The target is a septation protein of the SpoVG family from Candidatus Pseudoruminococcus.

Target sequence: MTITDIVIETEEVQNAKPQRRLAKARIVIDGSLKINDIQILKNNKRMFVEFPCPQGNSSNPYIIPLNRNIRAYIEREIIGKYLSERKWHNDMS

Starting nanobody, numbered sequentially along the chain: QVQLQESGGGLVQAGGSLRLSCAASGSSSSIYIGGWYRQAPGKEREFVAAINNDGKIKYADSVKGRFTISRDNAKNTVYLQMNSLKPEDTAVYYCAVSLSKKIIRIYWGQGTQVTVSS

The predicted pose of the binder on its target:
């Protein structure tokens, strides 16, 4: 299984939760399956992703990686893409 | 709805020149940062050049001295002049644009093919 495309929509939005949304991502898996609305979030300790879920209910996502290695792979690729694009914008500011 | 119109790609012999253009429309905002990335088959997309609204410019080391980035604020357009082209410059070139200093949102063009033959 290979991620073949990643699109980041970067928007920092502060909210009342202990975590904040940094961006949204869309990914394409094996050129064949698109997943929209993956959230990129940060709490006080780390950056992570949440898969699309009803009304922000992250305990019941519509799409669930069934393998920890696959979840880690998807999260790493999305966060890496986000950080590189954010660095570009910040370096040129 | 922001739209990017890329143009200027094509086939050129080694040592030749091409000029890429990227025009932003569908927003009243001027380009804050404009630039290009490129992707060759089987490789990761790589940075080529960027320019901001104050004239700050950056180039990838592989293109310094051969490529020149510029902008026309009246046309809301960014240009990449590519001189002394080499076969290793062959790639799909993607325009990347930011319209805001505060909101980090990057708009990507659909890409234009540049092919440099020997």
């Amino acid at each position: 299984m290979t991620i073949t495309d990643i699109v980041i929509e970067t928007e920092e939005v502060q909210n009342a939760k202990p975590q904040r949304r940094l961006a949204k991502a869309r990914i394409v898996i094996d050129g064949s399956l698109k997943i929209n609305d993956i959230q990129i979030l940060k709490n006080n300790k780390r950056m992570f992703v949440e898969f699309p879920c009803p009304q922000g209910n992250s305990s019941n996502p519509y799409i669930i990686p069934l393998n920890r290695n696959i979840r880690a792979y998807i999260e790493r690729e999305i966060i890496g893409k986000y950080l590189s694009e954010r660095k570009w914008h910040n370096d040129m500011s | 709805q922001v739209q990017l119109q890329e143009s200027g790609g094509g086939l050129v012999q080694a040592g030749g020149s091409l000029r890429l253009s990227c025009a932003a429309s569908g927003s009243s905002s001027s380009i804050y940062i404009g630039g290009w990335y490129r992707q060759a088959p089987g490789k990761e997309r790589e940075f080529v050049a960027a320019i901001n609204n104050d004239g700050k410019i950056k180039y990838a080391d592989s293109v310094k001295g051969r490529f020149t980035i510029s902008r026309d604020n009246a046309k809301n357009t960014v240009y990449l002049q590519m001189n002394s082209l080499k076969p290793e410059d062959t790639a799909v070139y993607y325009c990347a644009v930011s319209l805001s200093k505060k909101i980090i949102r990057i708009y990507w063009g659909q890409g234009t093919q540049v092919t440099v033959s020997s």

All structures and binding outcomes described here come from computation, not from measurement.

Trial 1 made the mutation Y32I in the starting nanobody, which served as the first template. Tyr32, in CDR1, lay against the target's His89 and Ser93. Predicted affinity stayed about the same, and the template was kept. Ile32 made no lasting contact with the target, which suggests that the tyrosine ring had contributed little.

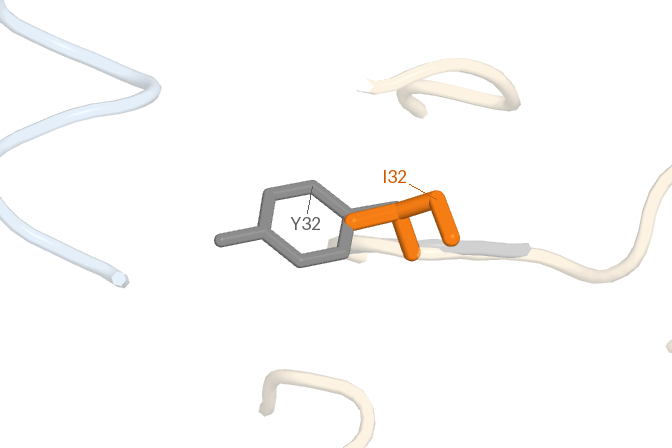
Y32I with the old binder laid onto the new pose and no target residue near enough to draw; close-ups show old side chains in gray, new ones in orange and target residues in blue. Each close-up shows one of several predicted models, with close polar atoms joined by dashes; the text counts only contacts that most of the models share.

Trial 2 combined Y32M and I33Y in CDR1 with A96M in CDR3. Beside Tyr32, Ile33 rested on the target's Trp88, His89 and Met92, while Ala96 only grazed Trp88. The variant was predicted to bind more weakly and was dropped. It could not be placed reliably on the target. Larger side chains at 33 and 96 may have crowded the helix around Trp88, but the three effects cannot be separated.

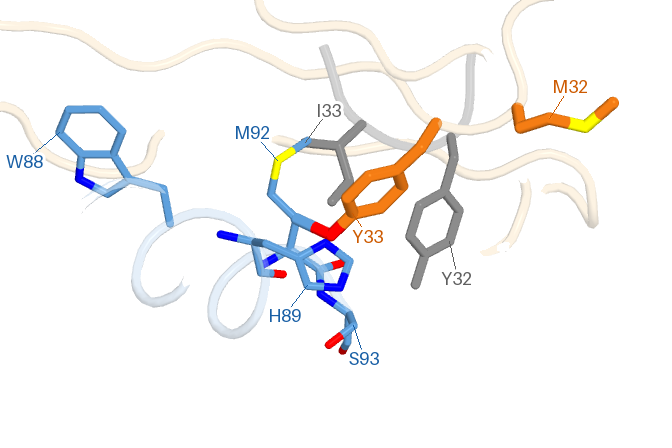
I33Y and Y32M beside the target's Trp88, His89, Met92 and Ser93.

Trial 3 tested I33V alone, taking one carbon from the side chain that met the target's Trp88, His89 and Met92. Predicted affinity fell, so Ile33 stayed. No dependable pose emerged. Valine may have been too short to reach this patch of the helix well.

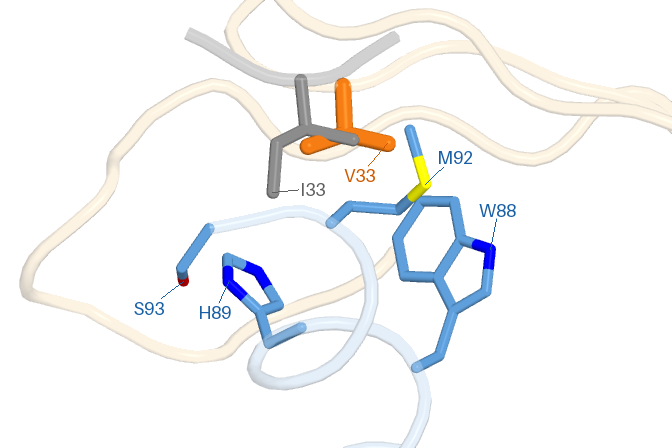
I33V with the target's Trp88, His89, Met92 and Ser93.

Trial 4 brought together I51T in CDR2 and K101L and R105I in CDR3. Ile51 and Lys101 only brushed the target, at Met92 and His89 respectively, whereas Arg105 formed a salt bridge with its Glu9. This design was predicted to bind more weakly than the template and was set aside. Its position on the target was uncertain. Isoleucine cannot pair with an acidic side chain, but either of the other mutations could also have been responsible.

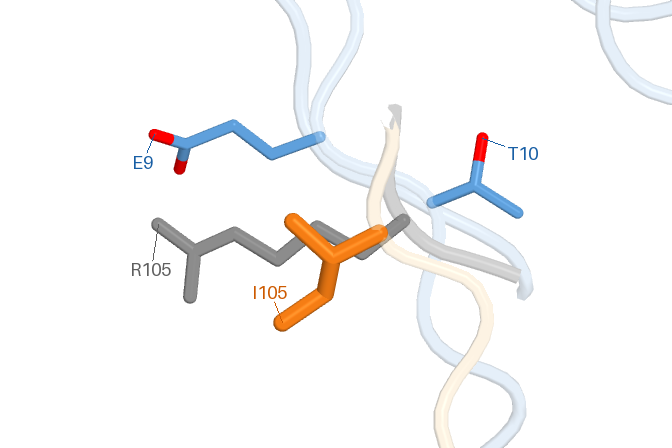
R105I near the target's Glu9 and Thr10, with the variant laid onto the earlier design's pose.

In trial 5, A50L and K56E in CDR2 accompanied R105Y. Ala50 touched the target's Met92, Lys56 hydrogen-bonded to the backbone of its Asp91, and Arg105 paired with its Glu9. Predicted affinity dropped, and none of the three was kept. Again there was no trustworthy pose. Possible causes include extra bulk against Met92, a negative charge near Asp91 and a ring at position 105.

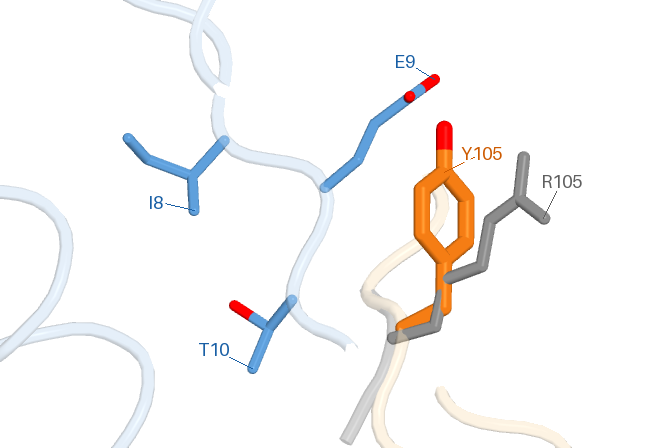
R105Y near the target's Ile8, Glu9 and Thr10, with the variant laid onto the earlier design's pose.

Trial 6 changed only the residue that paired with the target's Glu9, through R105N. The variant was predicted to bind more tightly and became the template. Asn105 hydrogen-bonded to the backbone of the target's Ile6 and Ile8 and lay against Val7. An amide can both donate and accept hydrogen bonds, which probably suited this exposed strand. Contacts shifted elsewhere too: the binder's Phe47 met Met92 and its Ser98 settled against Trp88 and His89, while Tyr37, Lys56 and Lys58 lost contacts with the target's helix.

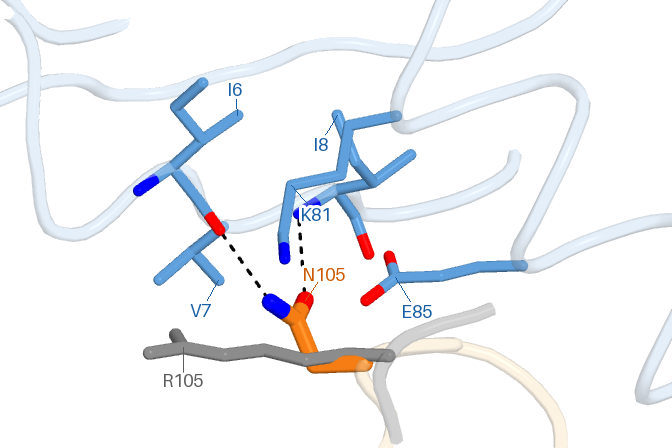
R105N with the target's Ile6, Val7, Ile8, Lys81 and Glu85, the old binder laid onto the new pose.

Trial 7 moved to the neighboring CDR3 residue with I104L. Ile104 sat between the target's strand and helix, touching Ile8, Thr10, Tyr82, Glu85, Arg86 and His89, and its backbone hydrogen-bonded to the Ile8 backbone and to His89. Predicted affinity rose, and Leu104 was carried forward. Leucine kept the same side-chain neighbors and the bond to Ile8, while the binder's Asn105 lost its bonds to the strand, so the contacts do not explain the gain. Leucine branches farther from the backbone than isoleucine and may simply have fitted the pocket better.

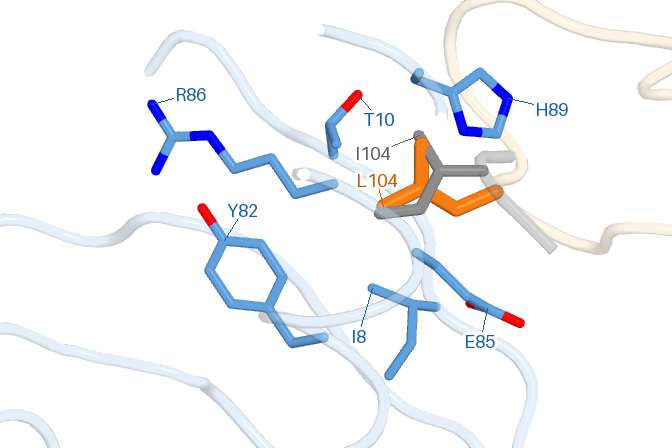
I104L among the target's Ile8, Thr10, Tyr82, Glu85, Arg86 and His89.

Trial 8 combined I33N, N53D and N105R. Ile33 still rested on the target's Trp88, His89 and Met92, Asn53 in CDR2 had no stable partner, and Asn105 touched the target's Val7. Together the mutations were predicted to tighten binding, and all three entered the template. Asn33 kept Trp88 and Met92, Asp53 made no stable contact, and the binder's Ala96 now pressed on Trp88, although its Phe47 left Met92 and its Ser98 lost a hydrogen bond to His89. The restored Arg105 formed a salt bridge with the target's Asp5 instead of Glu9. That new pairing may have helped, but no single mutation can be given the credit.

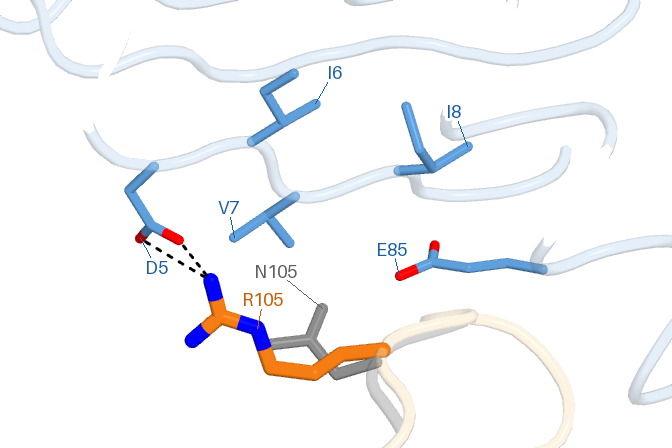
N105R beside the target's Asp5, Ile6, Val7, Ile8 and Glu85.

Trial 9 made three CDR3 mutations, K102Q, L104W and I106F. Lys102 formed a salt bridge with the target's Glu9 and backbone hydrogen bonds with Thr10, Leu104 filled the pocket between strand and helix, and Ile106 lay on the target's Glu85 and Trp88. Predicted affinity fell sharply, and the template stood. Gln102 kept a backbone bond to Thr10 but lost Glu9. Trp104 touched the same pocket residues but lost the backbone bond to His89, and Phe106 left Glu85 to lie on Trp88, His89 and Met92. The missing charge, the added bulk or both may have been to blame.

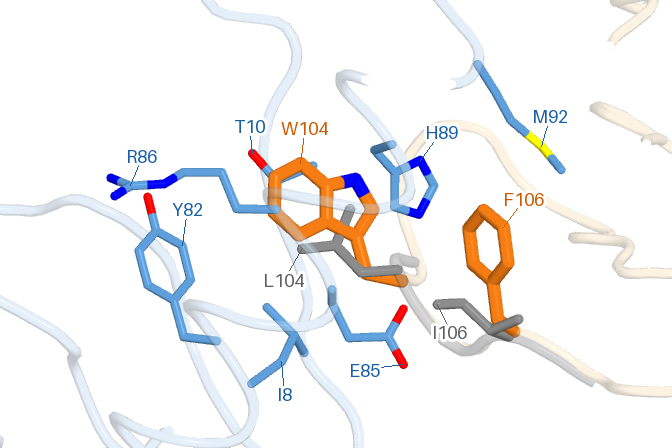
L104W and I106F with the target's Ile8, Thr10, Tyr82, Glu85, Arg86, His89 and Met92.

Trial 10 introduced I106T, placing a small polar residue where isoleucine touched the target's Glu85 and Trp88. Predicted binding was essentially unchanged, and Ile106 remained. Thr106 still met Trp88 and hydrogen-bonded to Glu85 through both side chain and backbone. The binder's Asn33 lost Trp88, and its framework residue Tyr37 moved its hydrogen bond from Trp88 to Asp91. The new polar contacts may have roughly offset the loss of nonpolar surface.

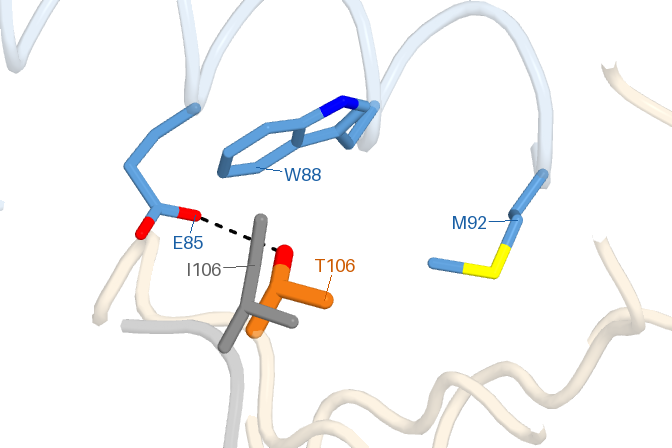
I106T with the target's Glu85, Trp88 and Met92.

Trial 11 used L104A to cut back the side chain lodged between the target's Ile8 and Thr10 on one side and Tyr82, Glu85, Arg86 and His89 on the other. The variant was predicted to bind far more weakly and was discarded. It had no reliable placement. A methyl group would leave most of the pocket empty, which points to Leu104 as an anchor.

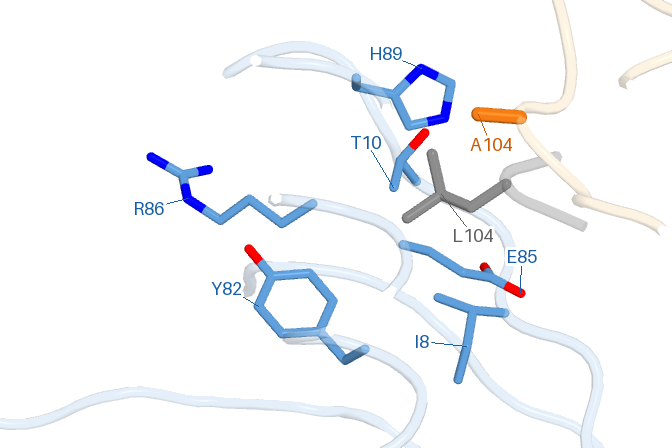
L104A among the target's Ile8, Thr10, Tyr82, Glu85, Arg86 and His89.

Trial 12 put a long, charged side chain into the same pocket with L104R. Predicted affinity fell steeply, so leucine stayed. No convincing pose was found. Although the target's Glu85 borders the site, burying a positive charge beside its Ile8, Tyr82 and Arg86 would probably be costly.

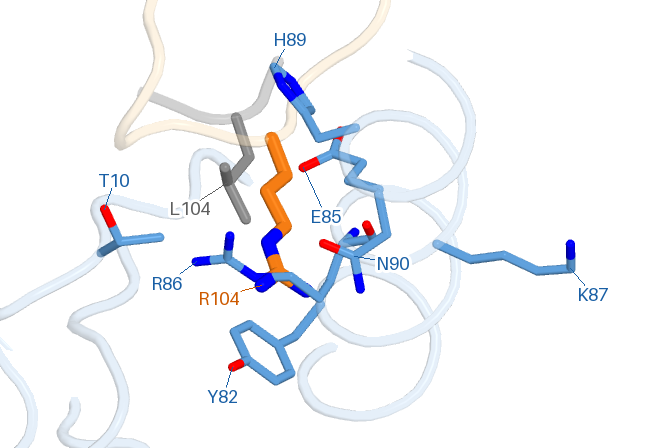
L104R near the target's Thr10, Tyr82, Glu85, Arg86, Lys87, His89 and Asn90, with the variant laid onto the earlier design's pose.

Trial 13 returned the pocket residue to its starting identity with L104I. The design was predicted to bind much more weakly, and the template was retained. Ile104 kept the backbone bond to the target's Ile8 and touched Ile8, Tyr82, Glu85 and His89, but it lost Thr10, Arg86 and the backbone bond to His89. The two residues are isomers, so this result, like trial 7, suggests that shape mattered here as well as size and hydrophobicity.

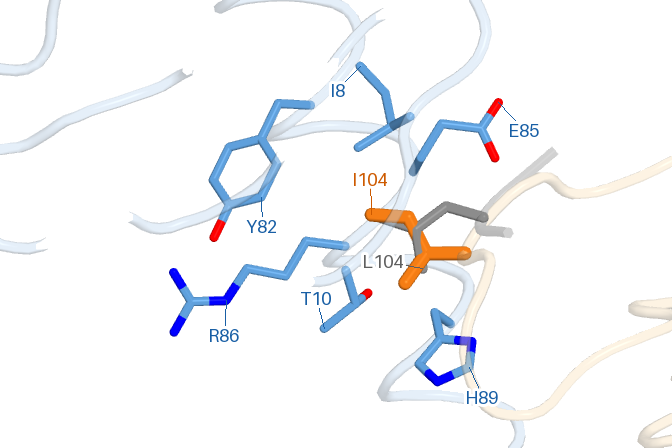
L104I with the target's Ile8, Thr10, Tyr82, Glu85, Arg86 and His89.

Trial 14 joined N52V in CDR2 with S98T and L104T in CDR3. Asn52 lightly touched the target's Met92 and Ser93, Ser98 rested on its Trp88, and Leu104 occupied the pocket. A large fall in predicted affinity followed, and the mutations were not kept. The complex could not be modelled with confidence. Threonine is small, polar and branched near the backbone, so it is a likely culprit at 104, though it was not tested alone.

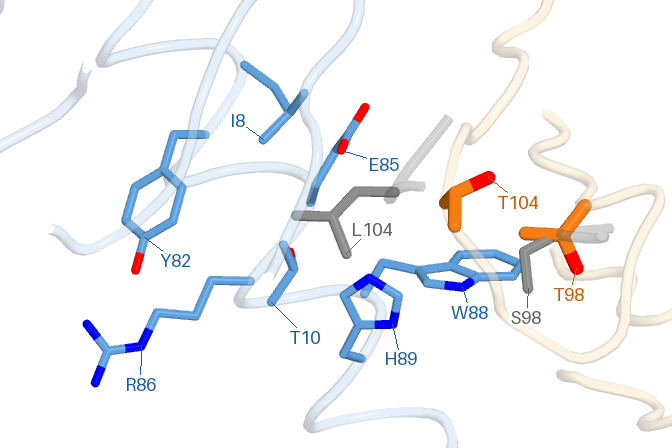
L104T and S98T with the target's Ile8, Thr10, Tyr82, Glu85, Arg86, Trp88 and His89.

Trial 15 tested R105H at the residue that formed the salt bridge with the target's Asp5. This variant was predicted to bind far more weakly, leaving Arg105 in place. His105 hydrogen-bonded to the backbone of the target's Ile6 and touched Val7, much as asparagine had, but did not pair with Asp5. Next door, the binder's Leu104 lost contact with Glu85 and Arg86. The shorter, mostly neutral ring may thus have both given up the charge pair and unsettled the anchor.

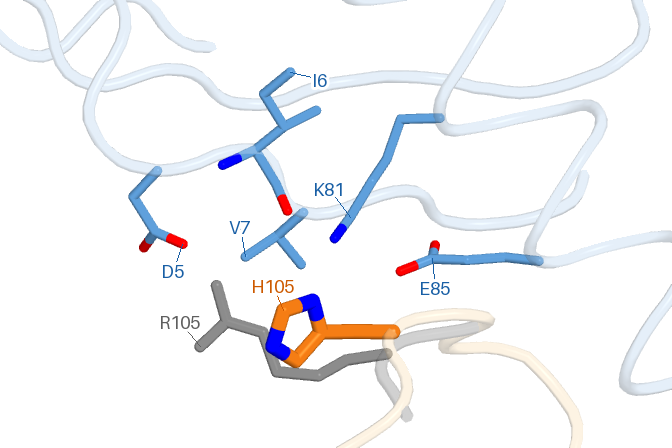
R105H beside the target's Asp5, Ile6, Val7, Lys81 and Glu85.

Trial 16 made the CDR1 mutation G35W, at a glycine that only just reached the target's Met92. Predicted affinity dropped greatly, and the glycine was kept. There was no dependable pose. The target's Trp88 and Met92 already lay close to this face of the nanobody, probably leaving no room for an indole ring.

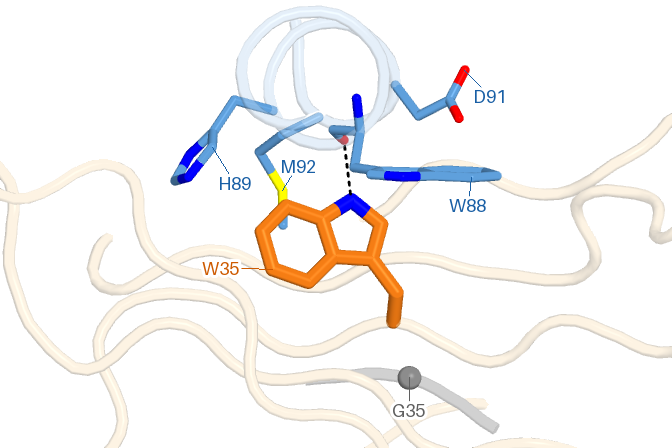
G35W with the target's Trp88, His89, Asp91 and Met92.

In trial 17, R105F exchanged the partner of the target's Asp5 for an aromatic residue. Binding was predicted to be much weaker, and the template did not change. The variant could not be positioned with any certainty. Phenylalanine offers neither the charge of arginine nor the hydrogen bonds of asparagine, which probably made it a poor match for this stretch of strand.

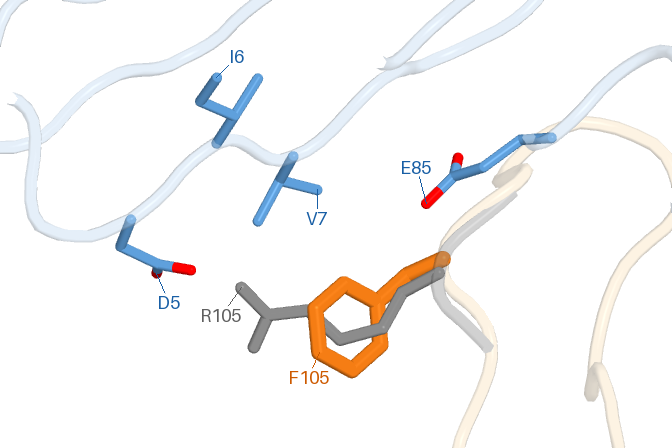
R105F beside the target's Asp5, Ile6, Val7 and Glu85.

Trial 18 combined N33I with S98M and S100E in CDR3. Asn33 touched the target's Trp88 and Met92, Ser98 also lay on Trp88, and Ser100 skimmed His89. Predicted affinity fell a long way, and the variant was rejected. Ile33 touched only Met92, Met98 lay on His89, and Glu100 found no stable partner. The binder's Ala96 also lost Trp88, and its Leu104 lost the backbone bond to His89. Disturbed packing around Trp88 is a plausible cause, but it cannot be assigned to one mutation.

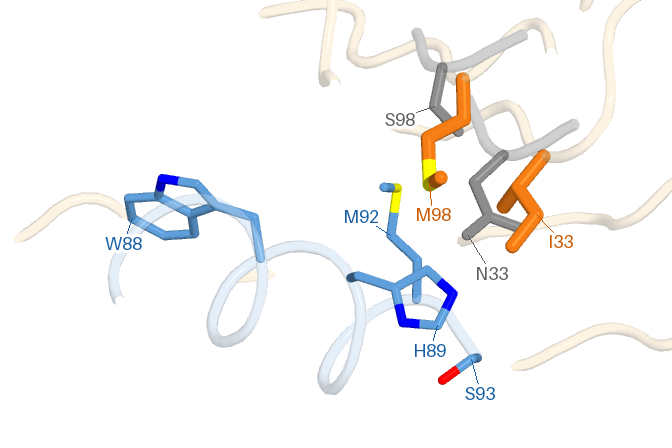
N33I and S98M with the target's Trp88, His89, Met92 and Ser93.

Trial 19 made K58S in CDR2, where the lysine hydrogen-bonded to the backbone of the target's Asp91 and Ser93. The mutant was predicted to bind far more weakly, so Lys58 stayed. Ser58 made no lasting contact, and the binder's Asn33 and Tyr37 shifted much as they had in trial 10, where predicted binding held. The likelier cause was therefore that serine could not reach the backbone at the end of the helix, where exposed carbonyl groups suit a positive charge.

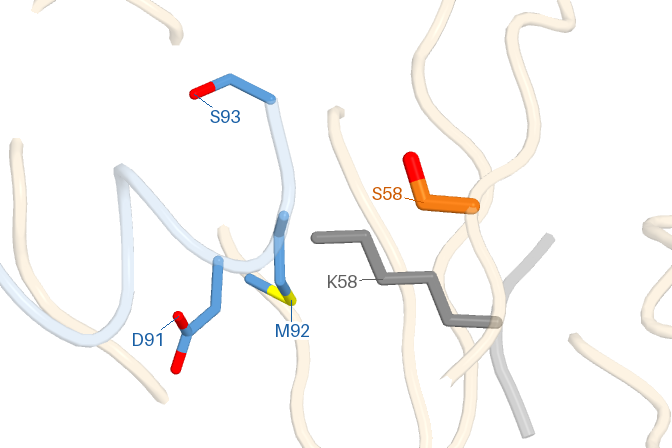
K58S with the target's Asp91, Met92 and Ser93.

The best design overall was the template from trial 8. It differed from the start by I33N, N53D and I104L, with position 105 back at arginine. It was predicted to bind far more tightly than the starting nanobody, and its interface was modelled with confidence.

Final nanobody: QVQLQESGGGLVQAGGSLRLSCAASGSSSSIYNGGWYRQAPGKEREFVAAINDDGKIKYADSVKGRFTISRDNAKNTVYLQMNSLKPEDTAVYYCAVSLSKKILRIYWGQGTQVTVSS

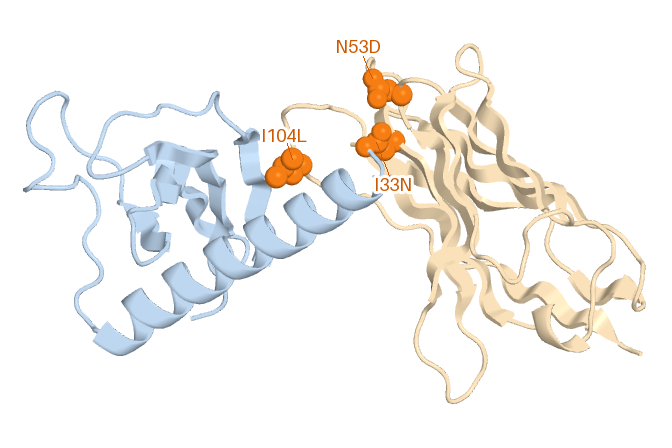
The whole final complex, with the target in pale blue, the binder in pale orange and the side chains that differ from the start as orange spheres.

Against this target, the predictions favor a CDR3 that runs along the strand from Asp5 to Thr10, bonds to its backbone and places Leu104 in the pocket between that strand and the helix. Leucine did better there than isoleucine, alanine or arginine, and combinations carrying threonine or tryptophan also fared poorly. On either side, the best design set positive charges against the target's acidic residues, with Lys102 at Glu9 and Arg105 at Asp5. Asparagine also served at 105 in an earlier template, whereas histidine and phenylalanine were strongly disfavored.

At the far end of the helix, the predictions favor a long, positively charged residue at binder position 58 to reach the backbone of the target's Asp91 and Ser93. The target's Trp88 and Met92 were cradled by the binder's Tyr37 and Ile106 and by the compact Asn33, Ala50, Ala96 and Ser98. Positions 32 and 106 each tolerated a substitution. The changes to avoid are reshaping Leu104, putting a ring at 105, shortening Lys58, placing valine at 33 and adding bulk near Trp88 and Met92, most clearly at Gly35.